A tyrosine on one of the target's helices offers a broad aromatic ring at this binding site, in the company of two acidic side chains, a leucine and a pair of alanines. The target is a PepSY domain-containing protein from a Gemmatimonadales bacterium, and the binder is a helical minibinder of 76 residues. All structures and binding effects here are computational predictions, with no experimental measurement behind them.

Target sequence: MQAGRTVFSLALAAAALGVRPGPTQAQSNAKQYAVSTDKAMSAARTVLARQGFEVVRTAGDSAAQVIYYRRRDRGHGNGHGSLQRLVIRRVNRHVVFEEVNAAVRLDMEYELKL

Starting binder: NPDEAAYEEMRENLDTLGKRYPGDPRRLRYLVRAYIREAAGSFSSARAFRRALERFLRETGNEQLRRIIEEFIREQ

This is the structural model for those sequences.
């Protein structure tokens, strides 16, 4: 199961899918981190590099930054790897990390000493 | 079967962590423990989660991961 990678529909469904009283898991479990966007971006680059990824490009504005990355040695043997993205969204004085697997997100927490 | 899917994802992530940080045992221990606490919620019950951890211990060839997870289980 690809937990967390395609939960954007579940987040939207939290407002609509009230079959039971509880909200959807994706929206109710989003962690917010009291760090600047710049610090979060720096930690993301460090963690991605350490885990063998390369950042292809970044895009975004003050509300959200997106990091596009891929496996650095993906070309050996098969010629390409999948482009992936990590979203750092600003929520007031906090950031939320979206579209990131748990292993990467937890490593970022360790890097940021959270 | 959702428990099987949860196990496969957990196994992949644990294997990835073990390959990334064999030379950083403090970071590896922290990440593995934090990850399996979060992964527990993906299983249908605490019993299913415990069985998944025990299955991983039987199947893994990674001694660092084995020691970390055995310690985690003893603490429960």
């Amino acid at each position: 199961m690809q937990a967390g990678r395609t939960v954007f529909s579940l987040a939207l469904a939290a407002a609509a899918l009230g079959v039971r009283p509880g909200p959807t898991q994706a929206q109710s479990n989003a962690k917010q981190y009291a760090v600047s966007t710049d610090k979060a971006m720096s930690a993301a680059r460090t963690v991605l590099a350490r885990q063998g990824f390369e950042v292809v490009r970044t895009a975004g504005d003050s509300a959200a930054q997106v990091i596009y990355y891929r496996r650095r040695d993906r070309g050996h043997g098969n010629g390409h790897g999948s482009l992936q993205r990590l979203v750092i969204r600003r929520v007031n004085r906090h950031v939320v990390f979206e579209e990131v697997n748990a292993a990467v997100r937890l490593d970022m927490e360790y890097e940021l000493k959270l | 079967n959702p428990d099987e899917a949860a196990y496969e994802e957990m196994r992949e992530n644990l294997d990835t962590l073990g390959k990334r940080y064999p030379g950083d045992p403090r970071r590896l221990r922290y990440l593995v423990r934090a990850y399996i606490r979060e992964a527990a919620g993906s299983f249908s019950s605490a019993r299913a989660f415990r069985r998944a951890l025990e299955r991983f211990l039987r199947e893994t060839g990674n001694e660092q991961l084995r020691r970390i997870i055995e310690e985690f289980i003893r603490e429960q």

At the start, the binder's second helix lies against the target's Leu106 and Tyr110, using Tyr30, Leu31, Ala34 and Tyr35. Its first helix and the following loop reach the target's Arg50, Gln51 and Ala103. Each mutant is compared with the reference, the best design so far, which at first is the starting binder.

Q: Do leucine in place of Glu9 and tyrosine in place of Arg27 make this a weaker binder?

A: Yes, weaker, by prediction. The binder's Arg27, on the second helix, forms salt bridges with the target's Asp107 and Glu111 and lies against Tyr110, while Glu9 has no lasting contact. The mutant cannot be placed reliably on the target. Losing the positive charge is a plausible cause, though the substitutions are not separated.

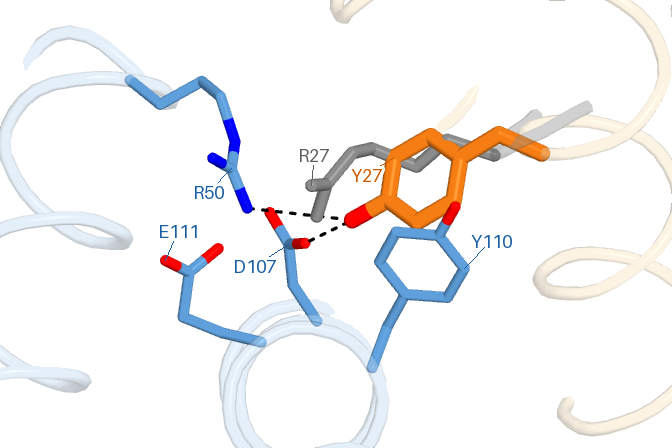
Tyrosine in place of Arg27, with the old side chain gray, the new one orange and the target's Arg50, Asp107, Tyr110 and Glu111 blue. Dashes in these pictures mark polar contacts in a single prediction; the text goes by what most predictions agree on, which may be fewer bonds.

Q: Are leucine in place of Arg27 and aspartate in place of Glu38 deleterious to binding?

A: Yes, they are predicted to be deleterious. Leucine cannot pair with the acids that Arg27 meets, and aspartate shortens the second-helix side chain that bridges to the target's Arg105. Either change could be responsible, and no dependable model of the complex emerges.

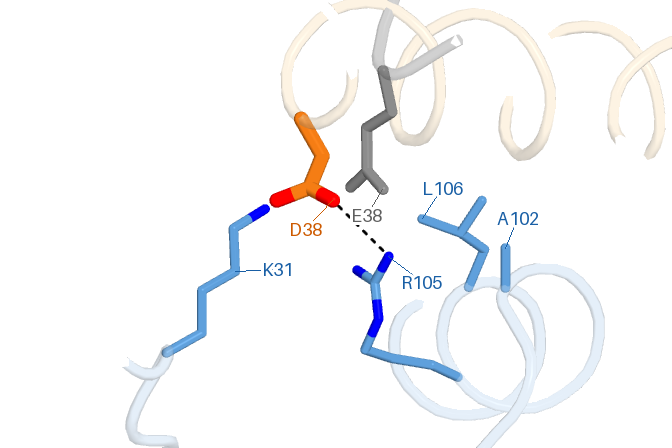
Aspartate in place of Glu38, with the target's Ala102, Arg105 and Leu106.

Q: Would aspartate in place of Asn13 hurt how the binder sticks?

A: No, it is predicted to help greatly. On the first helix, Asn13 only grazes the target's Asn101 and Ala103, whereas Asp13 hydrogen-bonds to Asn101 and rests against Ala103. The binder shifts, bringing its Arg20, Tyr35 and Glu38 against the target's Arg50, Ala103 and Leu106, respectively. A carboxylate is a strong hydrogen-bond acceptor, which may explain the better seating. This mutant becomes the reference.

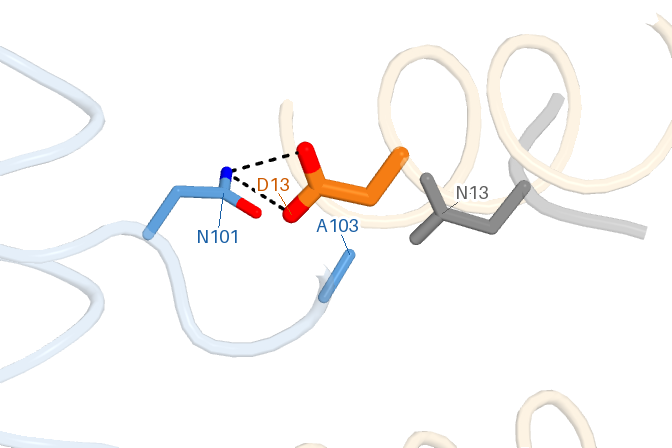
Aspartate in place of Asn13, with the target's Asn101 and Ala103.

Q: What happens to binding with leucine in place of Glu8 and proline in place of Glu63?

A: It is predicted to go down. Neither position, on the first and fourth helices, holds a steady contact before or after, so the contacts do not explain the loss. Proline may disturb its helix, but that is conjecture.

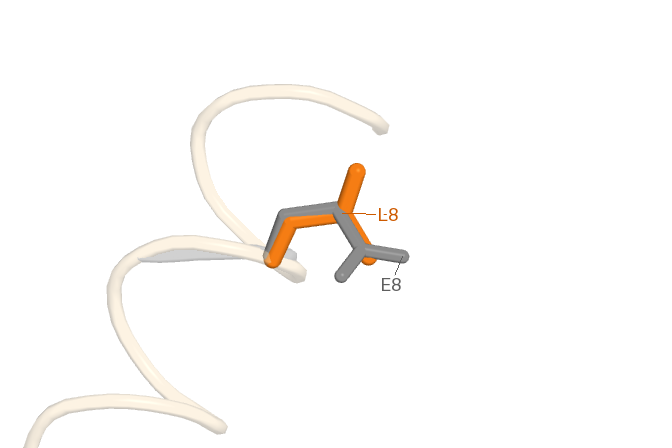
Leucine in place of Glu8, with the old binder laid onto the new pose and no target residue close enough to draw.

Q: Would threonine in place of Arg27 hurt the binder's grip?

A: Yes, predicted binding weakens sharply, and the binder's placement becomes uncertain. This time Arg27 changes alone. Like tyrosine and leucine, threonine has no charge to offer the target's Asp107 and Glu111, suggesting that these salt bridges outweigh any repulsion from the target's nearby Arg50.

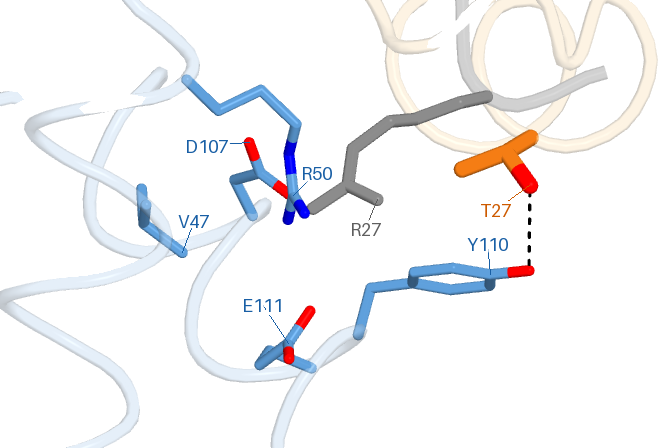
Threonine in place of Arg27, with the target's Arg50, Asp107, Tyr110 and Glu111.

Q: Does aspartate in place of Glu38, on its own, make this a weaker binder?

A: Yes, far weaker in the prediction. Glu38 pairs with the target's Arg105 and leans on Leu106, while the mutant has no trustworthy bound arrangement. Aspartate keeps the charge but is one methylene shorter, so reach probably matters here.

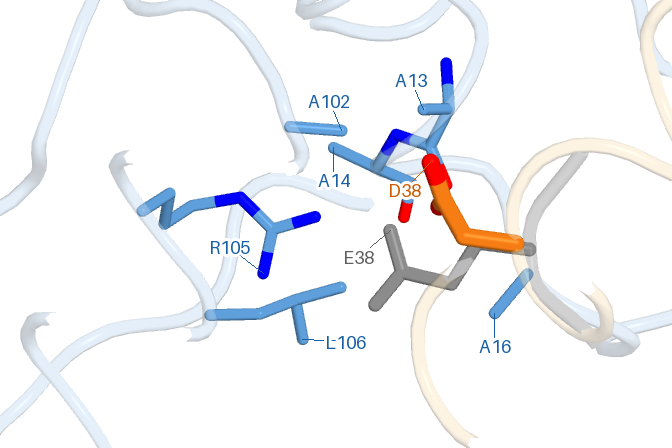
Aspartate in place of Glu38, laid onto the earlier design's pose, with the target's Ala102, Arg105 and Leu106.

Q: Are serine in place of Asn1 and glutamate in place of Arg26 deleterious to binding?

A: Yes, severely so in the computation, which finds no reliable placement. Asn1, at the binder's tip, has no steady partner, and Arg26, on the second helix, only brushes the target's Tyr110. Such sparse contacts explain little, although a new acid might be unwelcome near the target's acidic patch.

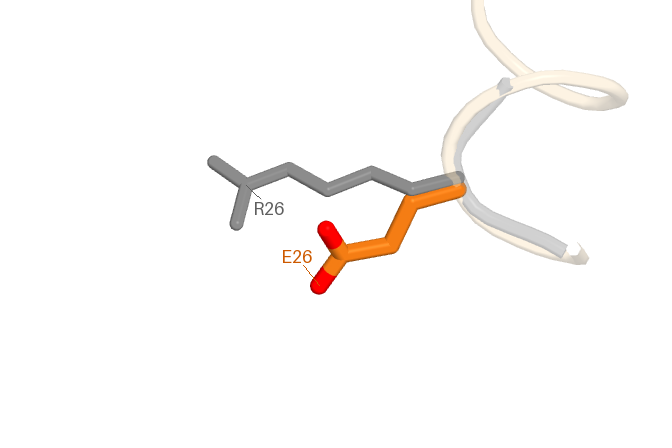
Glutamate in place of Arg26, with no target residue close enough to draw.

Q: Would arginine in place of Tyr30 hurt how the binder sticks?

A: No, the prediction shows no real effect. Both side chains lie against the target's Tyr110 from the second helix. Arginine's long stem and flat end can apparently cover that ring about as well as tyrosine does. The reference keeps Tyr30.

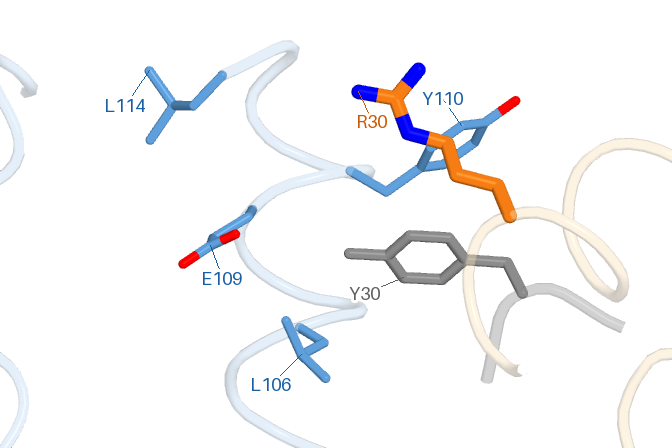
Arginine in place of Tyr30, with the target's Leu106, Glu109, Tyr110 and Leu114.

Q: What happens to binding with proline in place of Glu9?

A: It likely goes down, according to the model. Neither residue holds on to the target, yet the binder moves. Its Asp13 loses Asn101 and Ala103, and its Arg20 leaves Arg50, although its Tyr30 gains a hydrogen bond to Glu109. Proline lacks a backbone amide hydrogen and may distort the first helix a turn before Asp13.

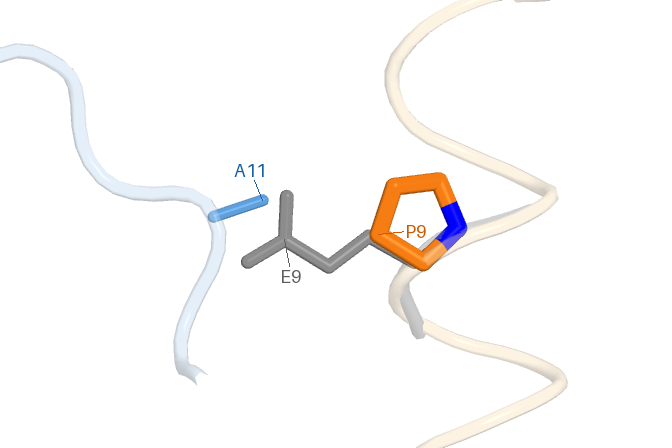
Proline in place of Glu9, with the old binder laid onto the new pose and the target's Ala11.

Q: Would tryptophan in place of Thr16 and glutamate in place of Arg20 hurt the binder's grip?

A: Yes, they are predicted to weaken it greatly. On the first helix, Thr16's hydrogen bond to the target's Arg71 gives way to tryptophan resting on Gln51. Glu20 only skims the target's Arg50 and Gln51, where Arg20 sits snugly. The binder's Tyr21 gains a hydrogen bond to Gln51, but its Asp13 and Tyr35 leave Ala103. The bulky ring may pry the surfaces apart, though either substitution could be at fault.

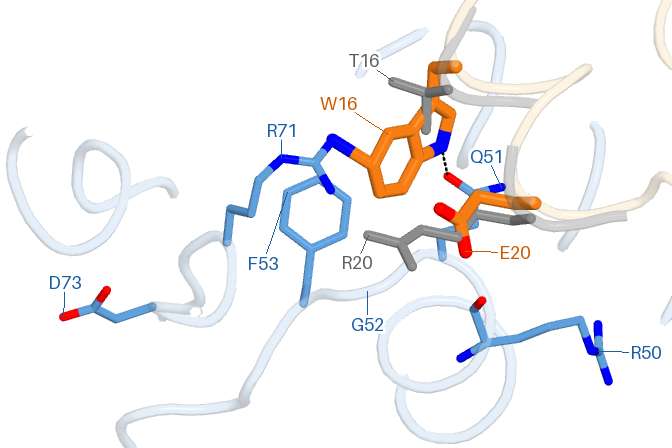
Tryptophan in place of Thr16 and glutamate in place of Arg20, with the target's Arg50, Gln51 and Arg71.

Q: Do histidine in place of Arg37 and lysine in place of Glu38 make this a weaker binder?

A: Yes, much weaker by prediction, with no convincing bound structure. Arg37 has no lasting contact, but lysine puts a positive charge where Glu38 pairs with the target's Arg105. Repulsion is a reasonable suspect, without clearing the histidine.

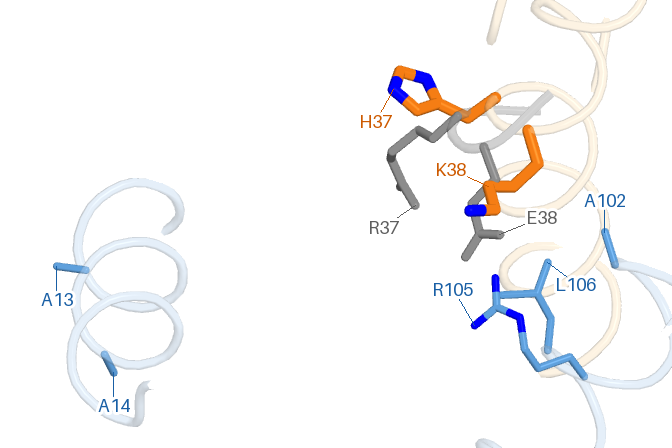
Histidine in place of Arg37 and lysine in place of Glu38, with the target's Ala102, Arg105 and Leu106.

Q: Are lysine in place of Glu9 and valine in place of Arg20 deleterious to binding?

A: No, they are predicted to be highly advantageous. Lys9 merely grazes the target's Asn101. Val20 gives up arginine's contact with Gln51 but stays against Arg50. The binder's Tyr21, in the loop, gains a hydrogen bond to Arg50, and its Arg27 gains one to the backbone of Asp107. A small, neutral residue may fit better beside the target's arginine, though this pair cannot assign credit. Both substitutions enter the reference.

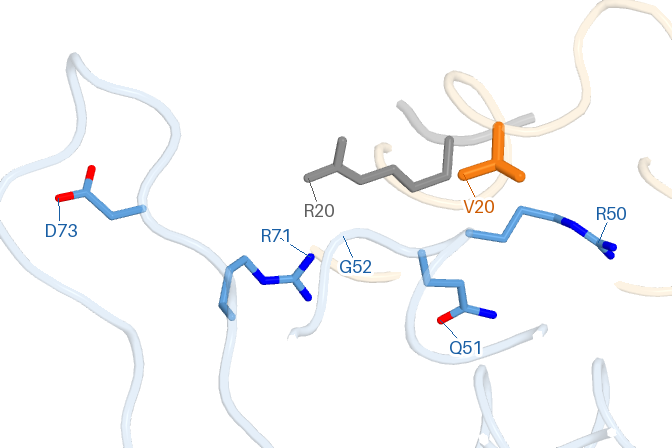
Valine in place of Arg20, with the target's Arg50, Gln51 and Arg71.

Q: Would leucine in place of Glu8 and arginine in place of Val20 hurt how the binder sticks?

A: Yes, they are predicted to hurt badly. Position 8 stays out of contact, while Arg20 trades valine's contact with the target's Arg50 for a hydrogen bond to Gln51. The binder shifts and its Tyr30 bonds to Glu109, but its first helix loosens: Glu12 loses a salt bridge to Arg71, Asp13 leaves Ala103, and Thr16 leaves Gln51, its resting place in this reference.

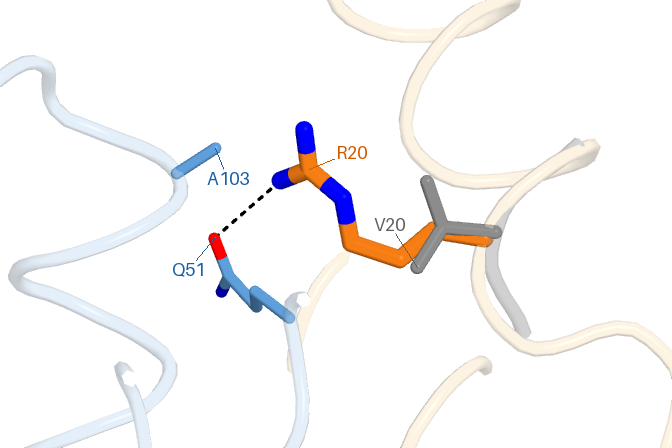
Arginine in place of Val20, with the old binder laid onto the new pose and the target's Gln51 and Ala103.

Q: What happens to binding with arginine in place of Val20 alone?

A: It is predicted to fall steeply. Arg20 again bonds to the target's Gln51, here close to the like charge of Arg71, and the binder shifts and sheds the same first-helix contacts. Since Lys9 remains, valine itself matters, probably by sparing this positive patch extra bulk and charge.

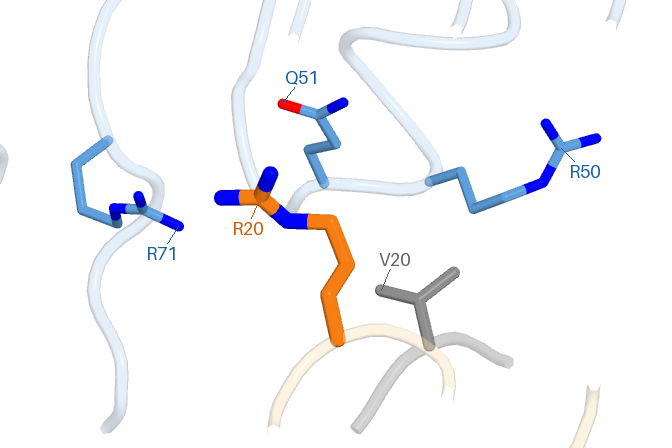
Arginine in place of Val20, with the target's Arg50, Gln51 and Arg71.

Q: Would glutamate in place of Thr16 hurt the binder's grip?

A: Yes, the computed grip is far weaker. Glu16 exchanges threonine's contact with the target's Gln51 for salt bridges to Arg71 and Arg74. However, the binder's Glu12 loses Arg71, Asp13 leaves Ala103, and Tyr21 loses its hydrogen bond to Arg50. The new bridges seem to compete with an arrangement that a small residue allows.

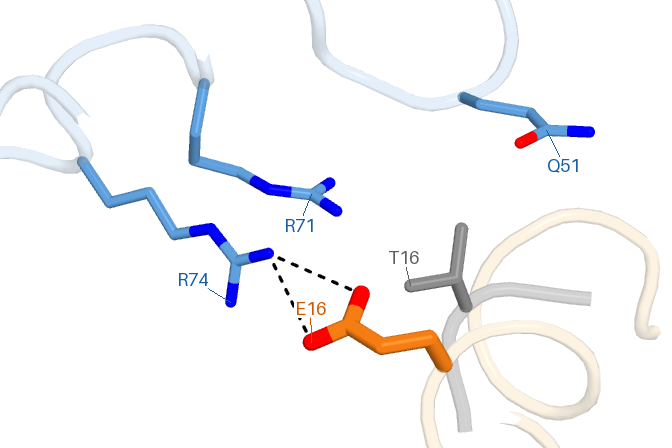
Glutamate in place of Thr16, with the target's Gln51, Arg71 and Arg74.

Q: Do aspartate in place of Ala5 and arginine in place of Val20 make this a weaker binder?

A: Yes, far weaker, as modelled. Position 5 has no steady contact either way. Arg20 bonds to the backbone of the target's Gln51 and sits near Arg71, and the binder's Glu12, Asp13 and Thr16 lose the same contacts as with Arg20 alone. The aspartate offers no rescue.

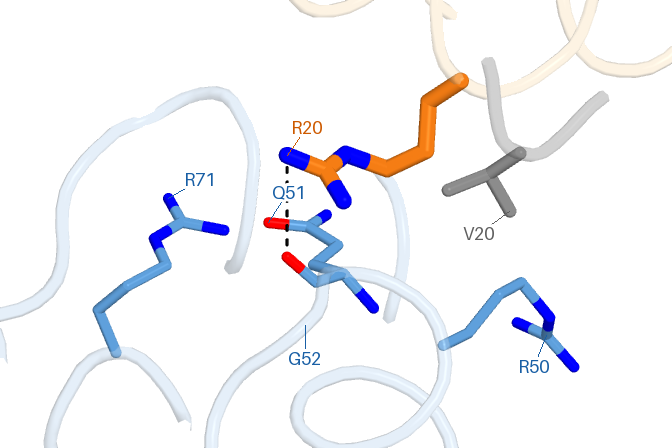
Arginine in place of Val20, with the target's Arg50, Gln51, Gly52 and Arg71.

The best design overall carries lysine in place of Glu9, aspartate in place of Asn13 and valine in place of Arg20. It is predicted to bind far better than the starting binder, with a confidently modelled interface.

Final binder: NPDEAAYEKMREDLDTLGKVYPGDPRRLRYLVRAYIREAAGSFSSARAFRRALERFLRETGNEQLRRIIEEFIREQ

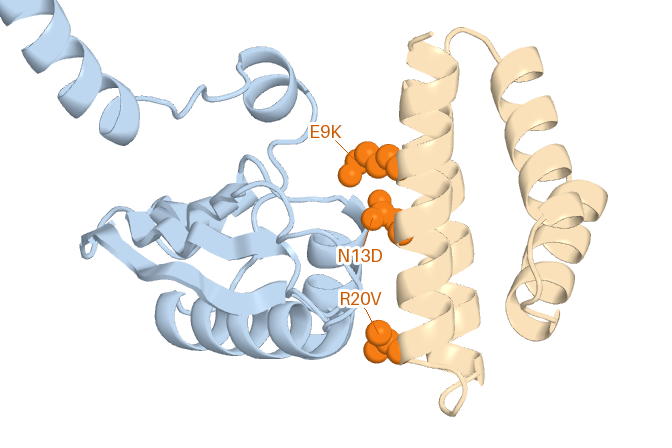
The whole final complex, with the target pale blue, the binder pale orange and the side chains that differ from the start as orange spheres.

The predictions favor a second helix with arginine at 27 for the target's Asp107 and Glu111, and a full-length glutamate at 38 for Arg105. Between them, the binder's Leu31, Ala34 and Tyr35 cover the nonpolar surface of Ala102, Ala103 and Leu106, though these positions are never varied. Either tyrosine or arginine at 30 suits the target's Tyr110.

On the first helix, they favor aspartate at 13 for the target's Asn101, threonine at 16 against Gln51, and a compact, neutral valine at 20 against Arg50. The binder's Glu12 pairs with Arg71, and its Tyr21 bonds to Arg50 and Asp107. The predictions argue against removing the charge at 27, shortening or reversing the acid at 38, placing arginine at 20 or glutamate at 16, and putting proline in the first helix.